Fitting a nanobody to dihydroneopterin aldolase

How does a binder cover greasy side chains when charged ones sit right beside them? That is the problem at this site on 7,8-dihydroneopterin aldolase from Prochlorococcus. A tryptophan and several leucines lie near an acidic helix and a proline-containing loop. Burying hydrophobic surface is generally favorable, but stripping water from charges and backbone groups is costly unless they find new partners.

Target sequence: METFLKIENIKLWARVGVLDEERELGQLFILDIFLWTDFENCTVNDDIKKTVDYSKLVQILKDQSKKIYCFTIEKYSNSILEIIDKEFKLSKIKIILTKCNPPITGFDGKVSIERILENN

Starting nanobody: ELQLVESGGGLVQAGGSLTVSCAASGRIDEIYNQGWSRQAPGKERELVAVILKGGLKIYADTVKGRFTISRDNAKNTLYLQMNSLKPEDTAMYYCAAYNLNFGGSLYWGQGTQVTVSG

Computed backbone of the complex, before any changes:
């Protein structure tokens, strides 16, 4: 059985972007996380040690967003994946990281990166 | 021509309070978002607080609950009220004004020193 947990709309203020304007004081990112986990043990045994601690994960990612300083959304997204993978070692992880106010003249849309990590 | 001038820095004992100010002059119509960063000796510059054009305030976790950013639009002055100061807050404090529209713009002040003893 393949089941995933979704954690949506994590608001992160981070100093990531090619422009100095983006990195020096930061900007808003939205993160959505999809975690494939074995819920069977939690369904049968109600064992909290066998499930993902979502509040711990969210706090770690908020803490990381205050420290990250880099040029590319790709690097930021990779750092997020590494944190999730280190904390939980799940079979499959997907994230969507969105830059909400990209500084592109004449453009009022958003820029997102979708990353998928599969562990065998 | 937009100029940002910080003031109000100084020496304060741990546990004390201090307010730093940032007066804007010149092309103030270029001001959109404003904020404070700080740099301690031997450390990288870090974000302290930001206030967006719409009034939303963002704080670094290290200062949340102790520092308050505010803006007086009539005086074109940005403030940072710092309470419960710690020696770790010792740094040069820089005011910034920035806009992500039109390819971006960023202006810095020259900084004001805050030193927390004890």
């Amino acid at each position: 059985m393949e089941t995933f947990l979704k954690i949506e709309n994590i608001k992160l203020w981070a100093r990531v972007g090619v422009l100095d304007e983006e990195r020096e004081l930061g900007q808003l990112f939205i993160l959505d996380i999809f975690l494939w986990t074995d819920f069977e043990n939690c369904t049968v045994n109600d064992d909290i040690k066998k499930t993902v601690d979502y509040s711990k994960l969210v706090q770690i990612l908020k803490d990381q967003s205050k420290k990250i300083y880099c040029f590319t959304i790709e690097k930021y997204s990779n750092s997020i994946l590494e944190i999730i993978d280190k904390e939980f070692k799940l079979s499959k992880i997907k994230i969507i990281l969105t830059k909400c106010n990209p500084p592109i003249t004449g453009f009022d849309g958003k820029v997102s990166i979708e990353r998928i990590l599969e562990n065998n | 021509e937009l100029q940002l001038v910080e003031s109000g820095g100084g020496l304060v004992q741990a546990g004390g309070s201090l307010t730093v100010s940032c007066a804007a002059s010149g092309r103030i119509d270029e001001i959109y978002n404003q904020g404070w960063s700080r740099q301690a000796p031997g450390k990288e510059r870090e974000l302290v607080a930001v206030i967006l054009k719409g009034g939303l305030k963002i704080y670094a976790d290290t200062v949340k609950g102790r520092f308050t950013i505010s803006r007086d639009n009539a005086k074109n002055t940005l403030y940072l009220q710092m309470n419960s100061l710690k020696p770790e807050d010792t740094a040069m404090y820089y005011c910034a004004a920035y806009n992500l529209n039109f390819g971006g713009s960023l202006y810095w002040g020259q900084g004001t020193q805050v030193t927390v003893s004890g």

Every structure here is a prediction, and every change in binding is computed from those structures rather than measured. Residues are numbered sequentially along each chain, not by an antibody scheme. All mutations are in the binder, and each mutant is built on and compared with the running best, initially the starting nanobody.

1. Q: Histidine in place of Tyr32, glycine in place of Ile58 and glutamine in place of Tyr98: gain, loss, or wash? A: A large predicted loss. In the starting binder, Ile58 in CDR2 rests on target Trp13, while Tyr98 in CDR3 contacts target Leu25 and hydrogen-bonds to the Gly26 backbone. Tyr32 in CDR1 has no steady partner. The mutant cannot be placed reliably, and the three effects cannot be separated.

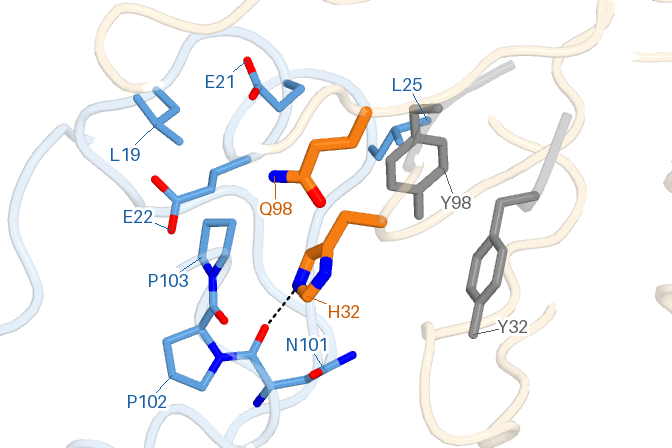
Glutamine in place of Tyr98 and histidine in place of Tyr32, with old side chains gray, new ones orange and target residues, including Glu21, Leu25 and Pro103, blue. In every panel, a dashed line is a polar contact in that particular model; the discussion ignores those that don't recur across predictions.

2. Q: Do isoleucine in place of Leu52, phenylalanine in place of Gly103 and aspartate in place of Leu106 hurt binding? A: Yes, predicted binding falls sharply, leaving no dependable pose. Beforehand, Leu52 touches target Trp13, the Gly103 backbone hydrogen-bonds to target Thr105, and Leu106 lies against target Asp20, Glu21 and Glu24. Those acids could repel an aspartate, though the other mutations may contribute.

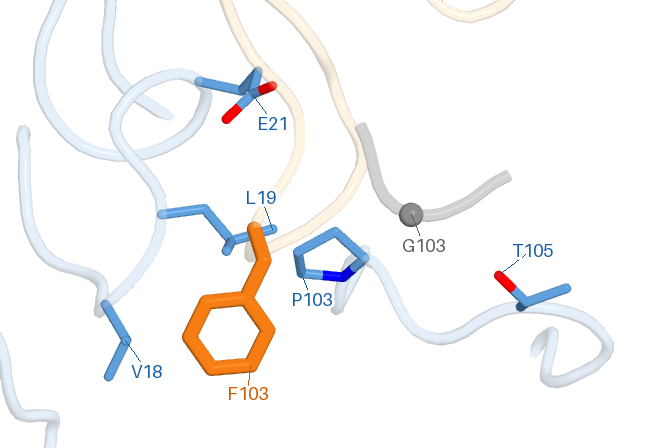
Phenylalanine in place of Gly103, overlaid on the earlier pose near target Leu19, Pro103 and Thr105.

3. Q: Do lysine in place of Leu100 and tyrosines in place of Ser105 and Leu106 leave affinity intact? A: No, predicted affinity drops. All three original CDR3 residues meet the acidic helix: Leu100 contacts target Glu21 and Glu22, as well as Gln27, the Ser105 backbone hydrogen-bonds to target Glu21, and Leu106 sits alongside. Lysine might seem suited to these acids, but the mutant's placement is too uncertain to show any pairing.

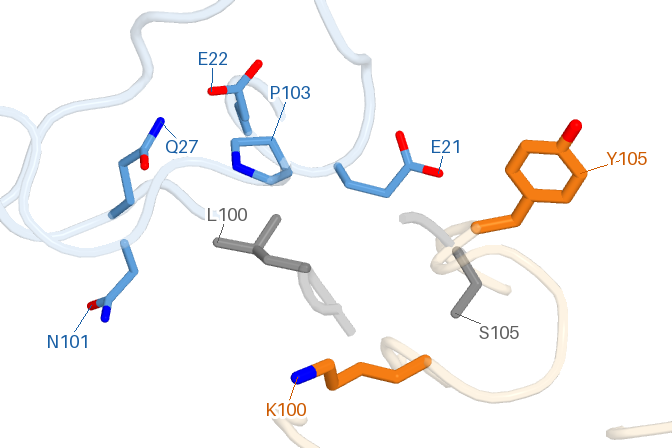
Lysine in place of Leu100 and tyrosine in place of Ser105, overlaid on the earlier pose near target Glu21, Glu22 and Gln27.

4. Q: A quick check on glycine in place of Ile58, glutamine in place of Tyr98 and leucine in place of Gly104: gain, loss, or wash? A: A large computed loss. Gly104 originally just grazes target Glu21, and the new contacts are unresolved. As in mutant 1, side chains covering target Trp13 and Leu25 are replaced together, which suggests a shared cause without isolating it.

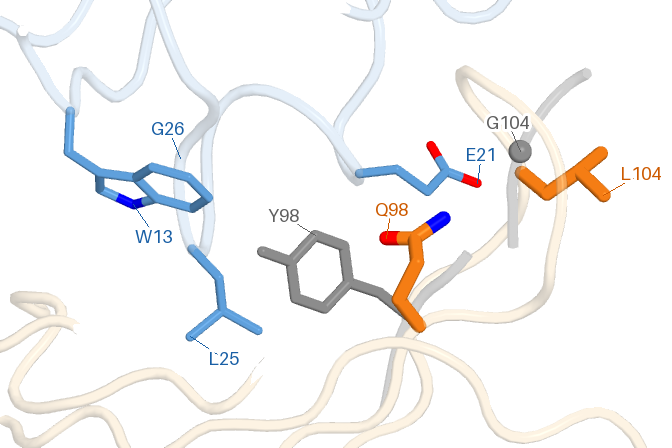
Glutamine in place of Tyr98 and leucine in place of Gly104, overlaid on the earlier pose near target Glu21, Leu25 and Gly26.

5. Q: Does glycine in place of Asn101 hurt binding? A: Yes, modelled binding weakens, and the pose becomes uncertain. Binder Asn101 has no steady target contact, so contacts do not explain this. Glycine may make CDR3 too flexible.

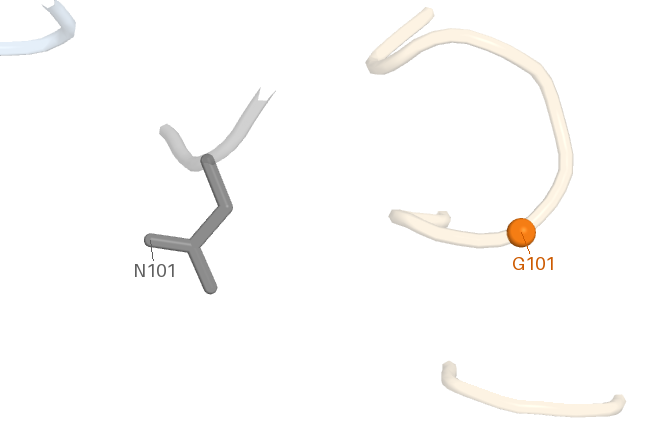
Glycine in place of binder Asn101, overlaid on the earlier pose with no target residue close enough to draw.

6. Q: Do isoleucine in place of Lys53, phenylalanine in place of Leu56 and glycine in place of Ile58 leave affinity intact? A: Predicted affinity actually increases greatly. Two previously unengaged CDR2 positions find partners: Ile53 meets target Asn101, and Phe56 covers target Trp13 and Leu28. Gly58 keeps only a glancing contact with that tryptophan. The pose shifts, bringing binder Leu47 onto target Trp13 and moving binder Leu52 to target Gln27 and Leu28, while binder Tyr98 lets go of target Leu25 and Gly26. Better hydrophobic burial is a plausible reason, but credit belongs to the trio, which carries forward in the new running best.

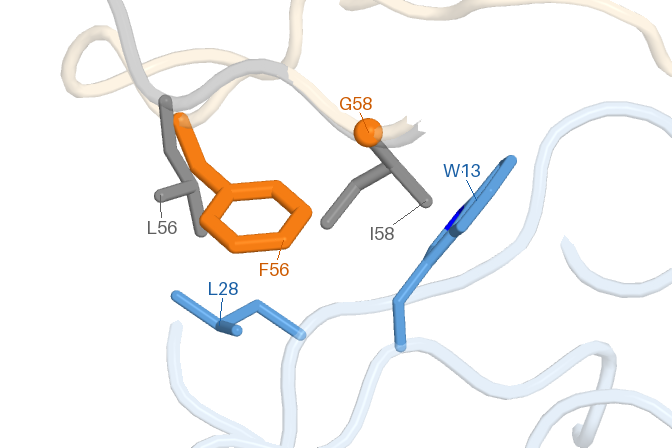
Phenylalanine in place of Leu56 and glycine in place of Ile58 near target Trp13 and Leu28, with the old binder overlaid on the new pose.

7. Q: Asparagine in place of Gly54: gain, loss, or wash? A: A large predicted loss, with no trustworthy pose. Gly54 has no steady contact to lose. Perhaps CDR2 needs a backbone bend here that glycine makes most easily.

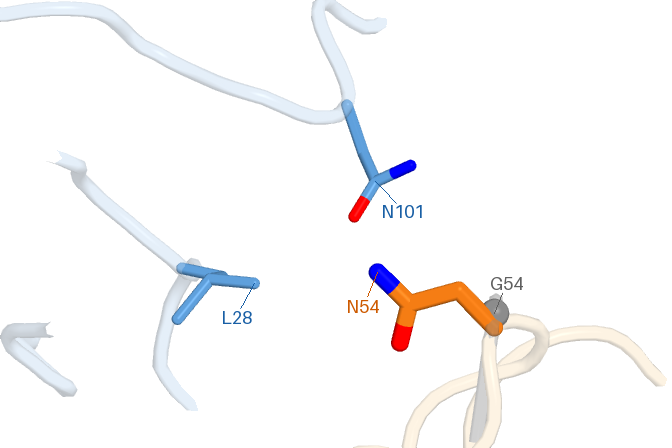
Asparagine in place of Gly54, with target Leu28 and Asn101.

8. Q: Do tyrosine in place of Phe56, leucine in place of Gly58 and phenylalanine in place of Tyr98 hurt binding? A: Yes, computed binding suffers badly. The mutations add a hydroxyl and extra bulk near target Trp13, and remove the hydroxyl of Tyr98, a residue that now hydrogen-bonds to target Glu21. Crowding or a lost bond could matter, but no reliable structure distinguishes them.

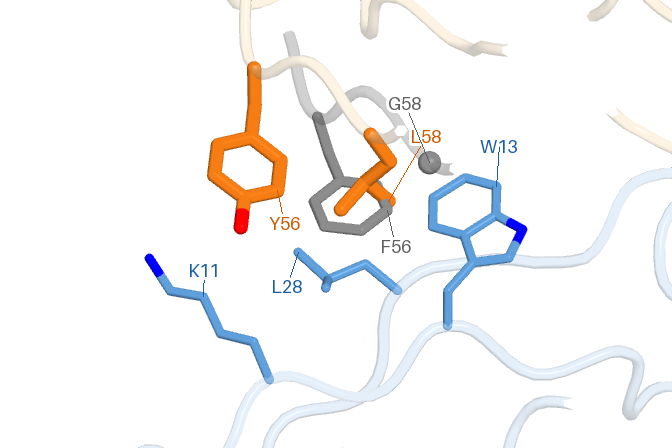
Tyrosine in place of Phe56 and leucine in place of Gly58, with target Lys11, Trp13 and Leu28.

9. Q: Do threonine in place of Leu52, leucine in place of Phe56 and tryptophan in place of Tyr98 leave affinity intact? A: No, predicted affinity drops steeply. Smaller CDR2 side chains may cover target Trp13, Gln27 and Leu28 less well, and tryptophan may fit poorly beside target Glu21. With the pose unresolved, both remain inferences.

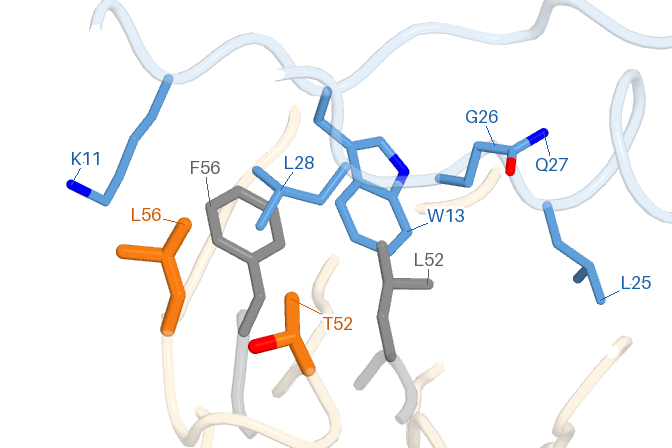
Threonine in place of Leu52 and leucine in place of Phe56, with target Trp13, Gln27 and Leu28.

10. Q: A quick check on methionine in place of Gln34, lysine in place of Tyr98 and glycine in place of Asn101: gain, loss, or wash? A: A large modelled loss, with no clear docking position. Gln34 in CDR1 only brushes target Leu25. The mutant also gives up the tyrosine ring against target Glu21 and includes a glycine that was unfavorable alone in mutant 5, so several causes are possible.

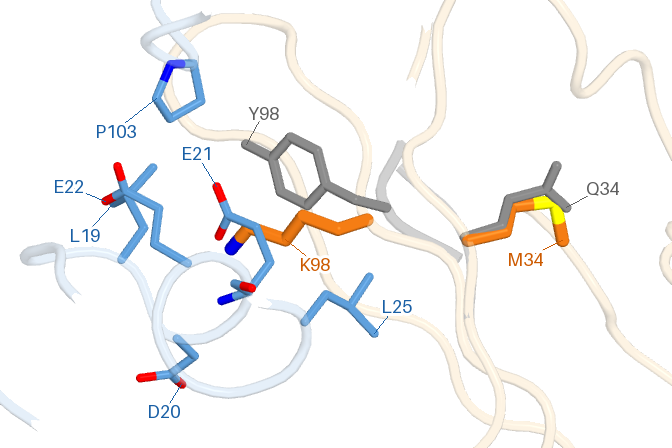
Lysine in place of Tyr98 and methionine in place of Gln34, overlaid on the earlier pose near target Glu21 and Leu25.

11. Q: Does histidine in place of Tyr32 hurt binding? A: No, predicted binding is essentially unchanged. The tyrosine has no steady partner, and histidine only skims target Asn101. This suggests that mutant 1 suffered from its other mutations, although the background differs. The running best keeps Tyr32.

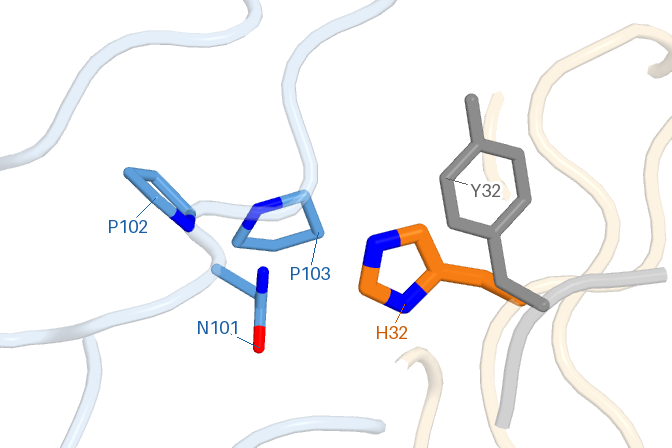
Histidine in place of Tyr32, with target Asn101, Pro102 and Pro103.

12. Q: Do threonine in place of Asn33, arginine in place of Tyr98 and lysine in place of Leu106 leave affinity intact? A: No, computed affinity falls a long way. Beforehand, Asn33 grazes target Leu25 and Gly26, Tyr98 engages target Glu21, and Leu106 lies across target Glu21, Glu24 and Leu25. No convincing complex emerges. Positive charge may be a poor substitute for close packing, even beside an acidic helix.

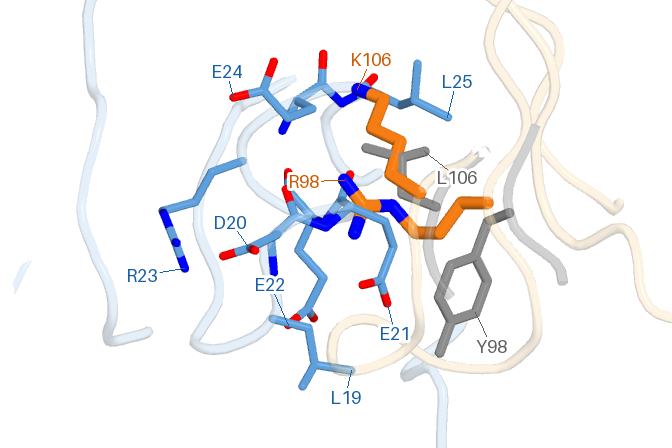
Arginine in place of Tyr98 and lysine in place of Leu106, overlaid on the earlier pose near target Glu21, Glu24 and Leu25.

13. Q: Threonine in place of Leu100: gain, loss, or wash? A: A predicted gain. Leu100 leans on target Pro103, whereas Thr100 meets target Asn101, a polar neighbor that may suit a small hydroxyl-bearing side chain. Binder Ala96 picks up target Leu25 as binder Leu106 releases it, and binder Asp61 loses its packing against target Lys66. Thr100 joins the running best.

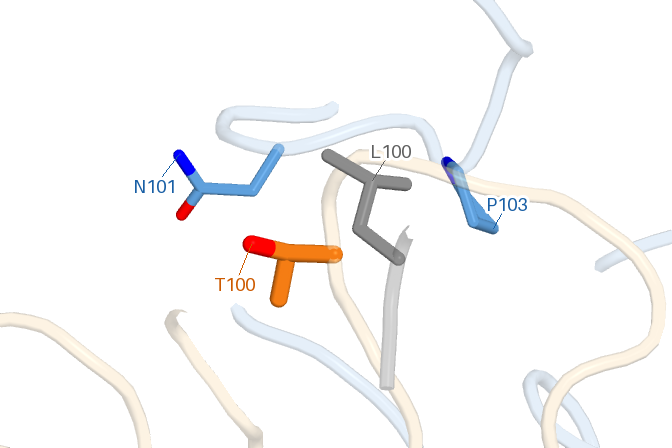
Threonine in place of Leu100 near target Asn101 and Pro103, with the old binder overlaid on the new pose.

14. Q: Does asparagine in place of Gly54 hurt binding in this new background? A: Yes, modelled binding is far weaker. Asn54 gains a hydrogen bond to target Asn101, while target Leu25 passes from binder Ala96 back to Leu106. The contacts hardly explain so large a loss, but a distorted CDR2 could cost more than one hydrogen bond repays.

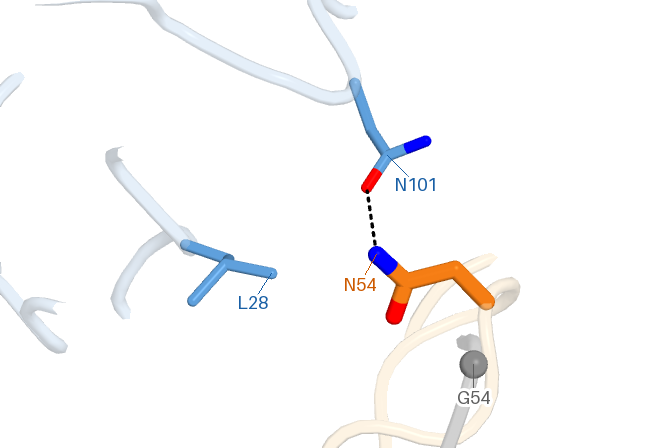
Asparagine in place of Gly54, shown beside target Leu28 and Asn101.

15. Q: Do leucines in place of Tyr98 and Thr100, with glycine in place of Asn101, leave affinity intact? A: No, predicted affinity drops. In the running best, Tyr98 touches target Glu21, Leu25 and Pro103 and hydrogen-bonds to the Gly26 backbone. Leu98 keeps only Glu21. Leu100 reaches target Pro103 and makes a backbone hydrogen bond to Thr105, while Gly101 loses light contacts with that loop. Binder Tyr32 gains target Asn101 and Pro103, but binder Ala96 and Trp108 lose their helix contacts. The losses apparently outweigh the additions.

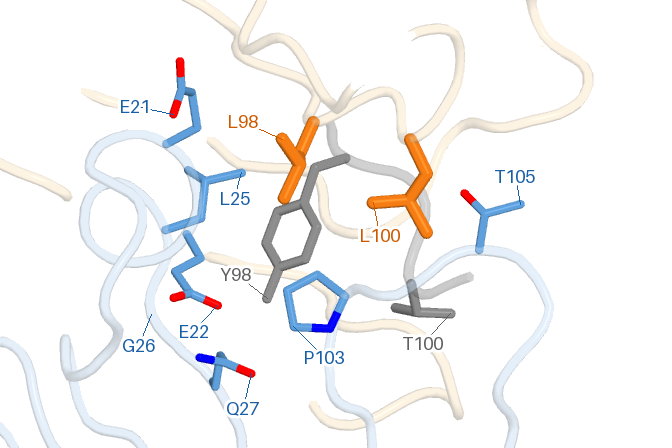
Leucines in place of Tyr98 and Thr100, with target Glu21, Leu25, Gly26, Pro103 and Thr105.

16. Q: A quick check on tyrosine in place of Asn101, isoleucine in place of Phe102 and lysine in place of Gly103: gain, loss, or wash? A: A computed gain. Where binder Asn101 only brushes the target loop, Tyr101 lies against target Phe107 and Asp108 and forms a backbone-to-backbone hydrogen bond with Gly106. Ile102 touches target Thr105 more lightly than Phe102 does. Lys103 trades glycine's backbone bond with target Pro103 for one to Thr105 and rests on target Leu19. Broader loop coverage may explain the gain, and all three enter the running best together.

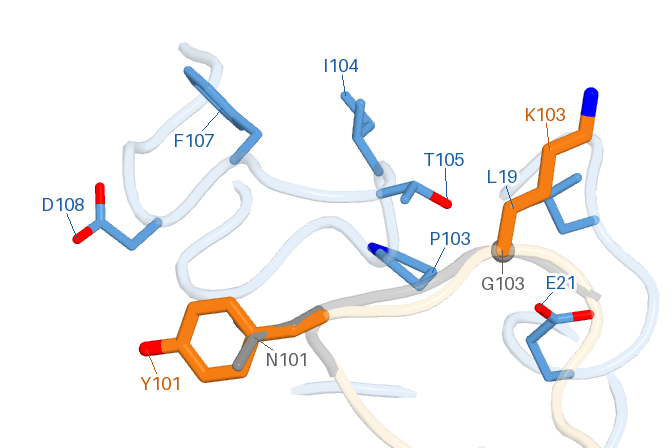
Tyrosine in place of Asn101 and lysine in place of Gly103, with target Leu19, Thr105, Phe107 and Asp108.

17. Q: Does aspartate in place of Leu106 hurt binding? A: Yes, predicted binding is much weaker, and the binder cannot be confidently positioned. Leu106 sits against target Glu21 and Glu24, so aspartate probably both removes packing and adds repulsion. This isolates one of the suspects from mutant 2.

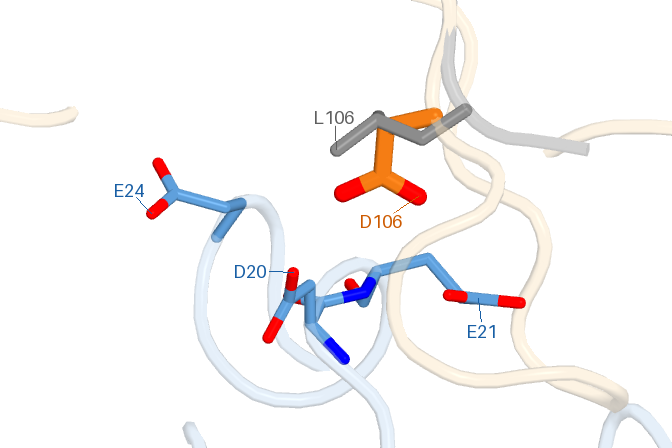
Aspartate in place of Leu106, overlaid on the earlier pose near target Asp20, Glu21 and Glu24.

The overall best is mutant 16, which has a confidently modelled interface and is predicted to bind far better than the start. It carries Ile53, Phe56, Gly58, Thr100, Tyr101, Ile102 and Lys103.

Final nanobody: ELQLVESGGGLVQAGGSLTVSCAASGRIDEIYNQGWSRQAPGKERELVAVILIGGFKGYADTVKGRFTISRDNAKNTLYLQMNSLKPEDTAMYYCAAYNTYIKGSLYWGQGTQVTVSG

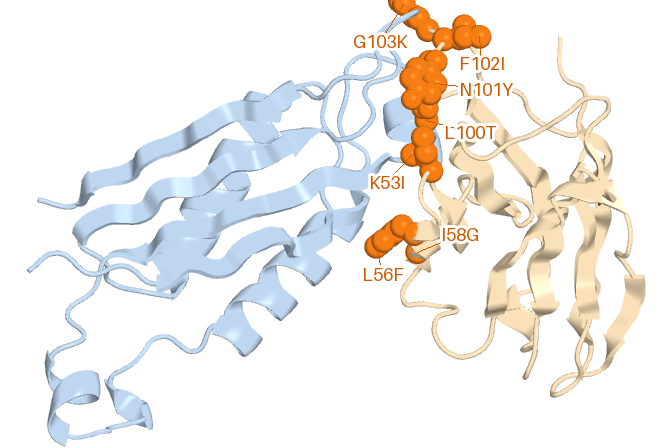
The whole final complex, with the target pale blue, the binder pale orange and side chains that differ from the start as orange spheres.

What does this target want from a binder? Over its strands, the predictions favor hydrophobic cover. Binder Phe56 lies on target Lys11, Trp13 and Leu28, and binder Leu52 on target Gln27 and Leu28, while binder Leu47 and Val50 span target Trp13 and Leu25. Phe56 is favored as a set with Ile53 and Gly58.

Along the acidic helix, the predictions favor uncharged packing from binder Tyr98, Leu106 and Trp108, with the tyrosine also hydrogen-bonding to target Gly26. Every mutant replacing Tyr98 fares worse, though none changes it alone. The salt bridges come from the framework, joining binder Arg45 to target Glu24 and binder Asp61 to target Lys66. At the target's loops, the predictions favor a small polar threonine at binder position 100, followed by Tyr101, Ile102 and Lys103 as a group.

The clearest things to avoid in the binder are asparagine at 54, glycine at 101 and aspartate at 106, each predicted to weaken binding on its own. Combinations that put positive charge at 98 or 106 are also disfavored, however inviting the nearby acids look.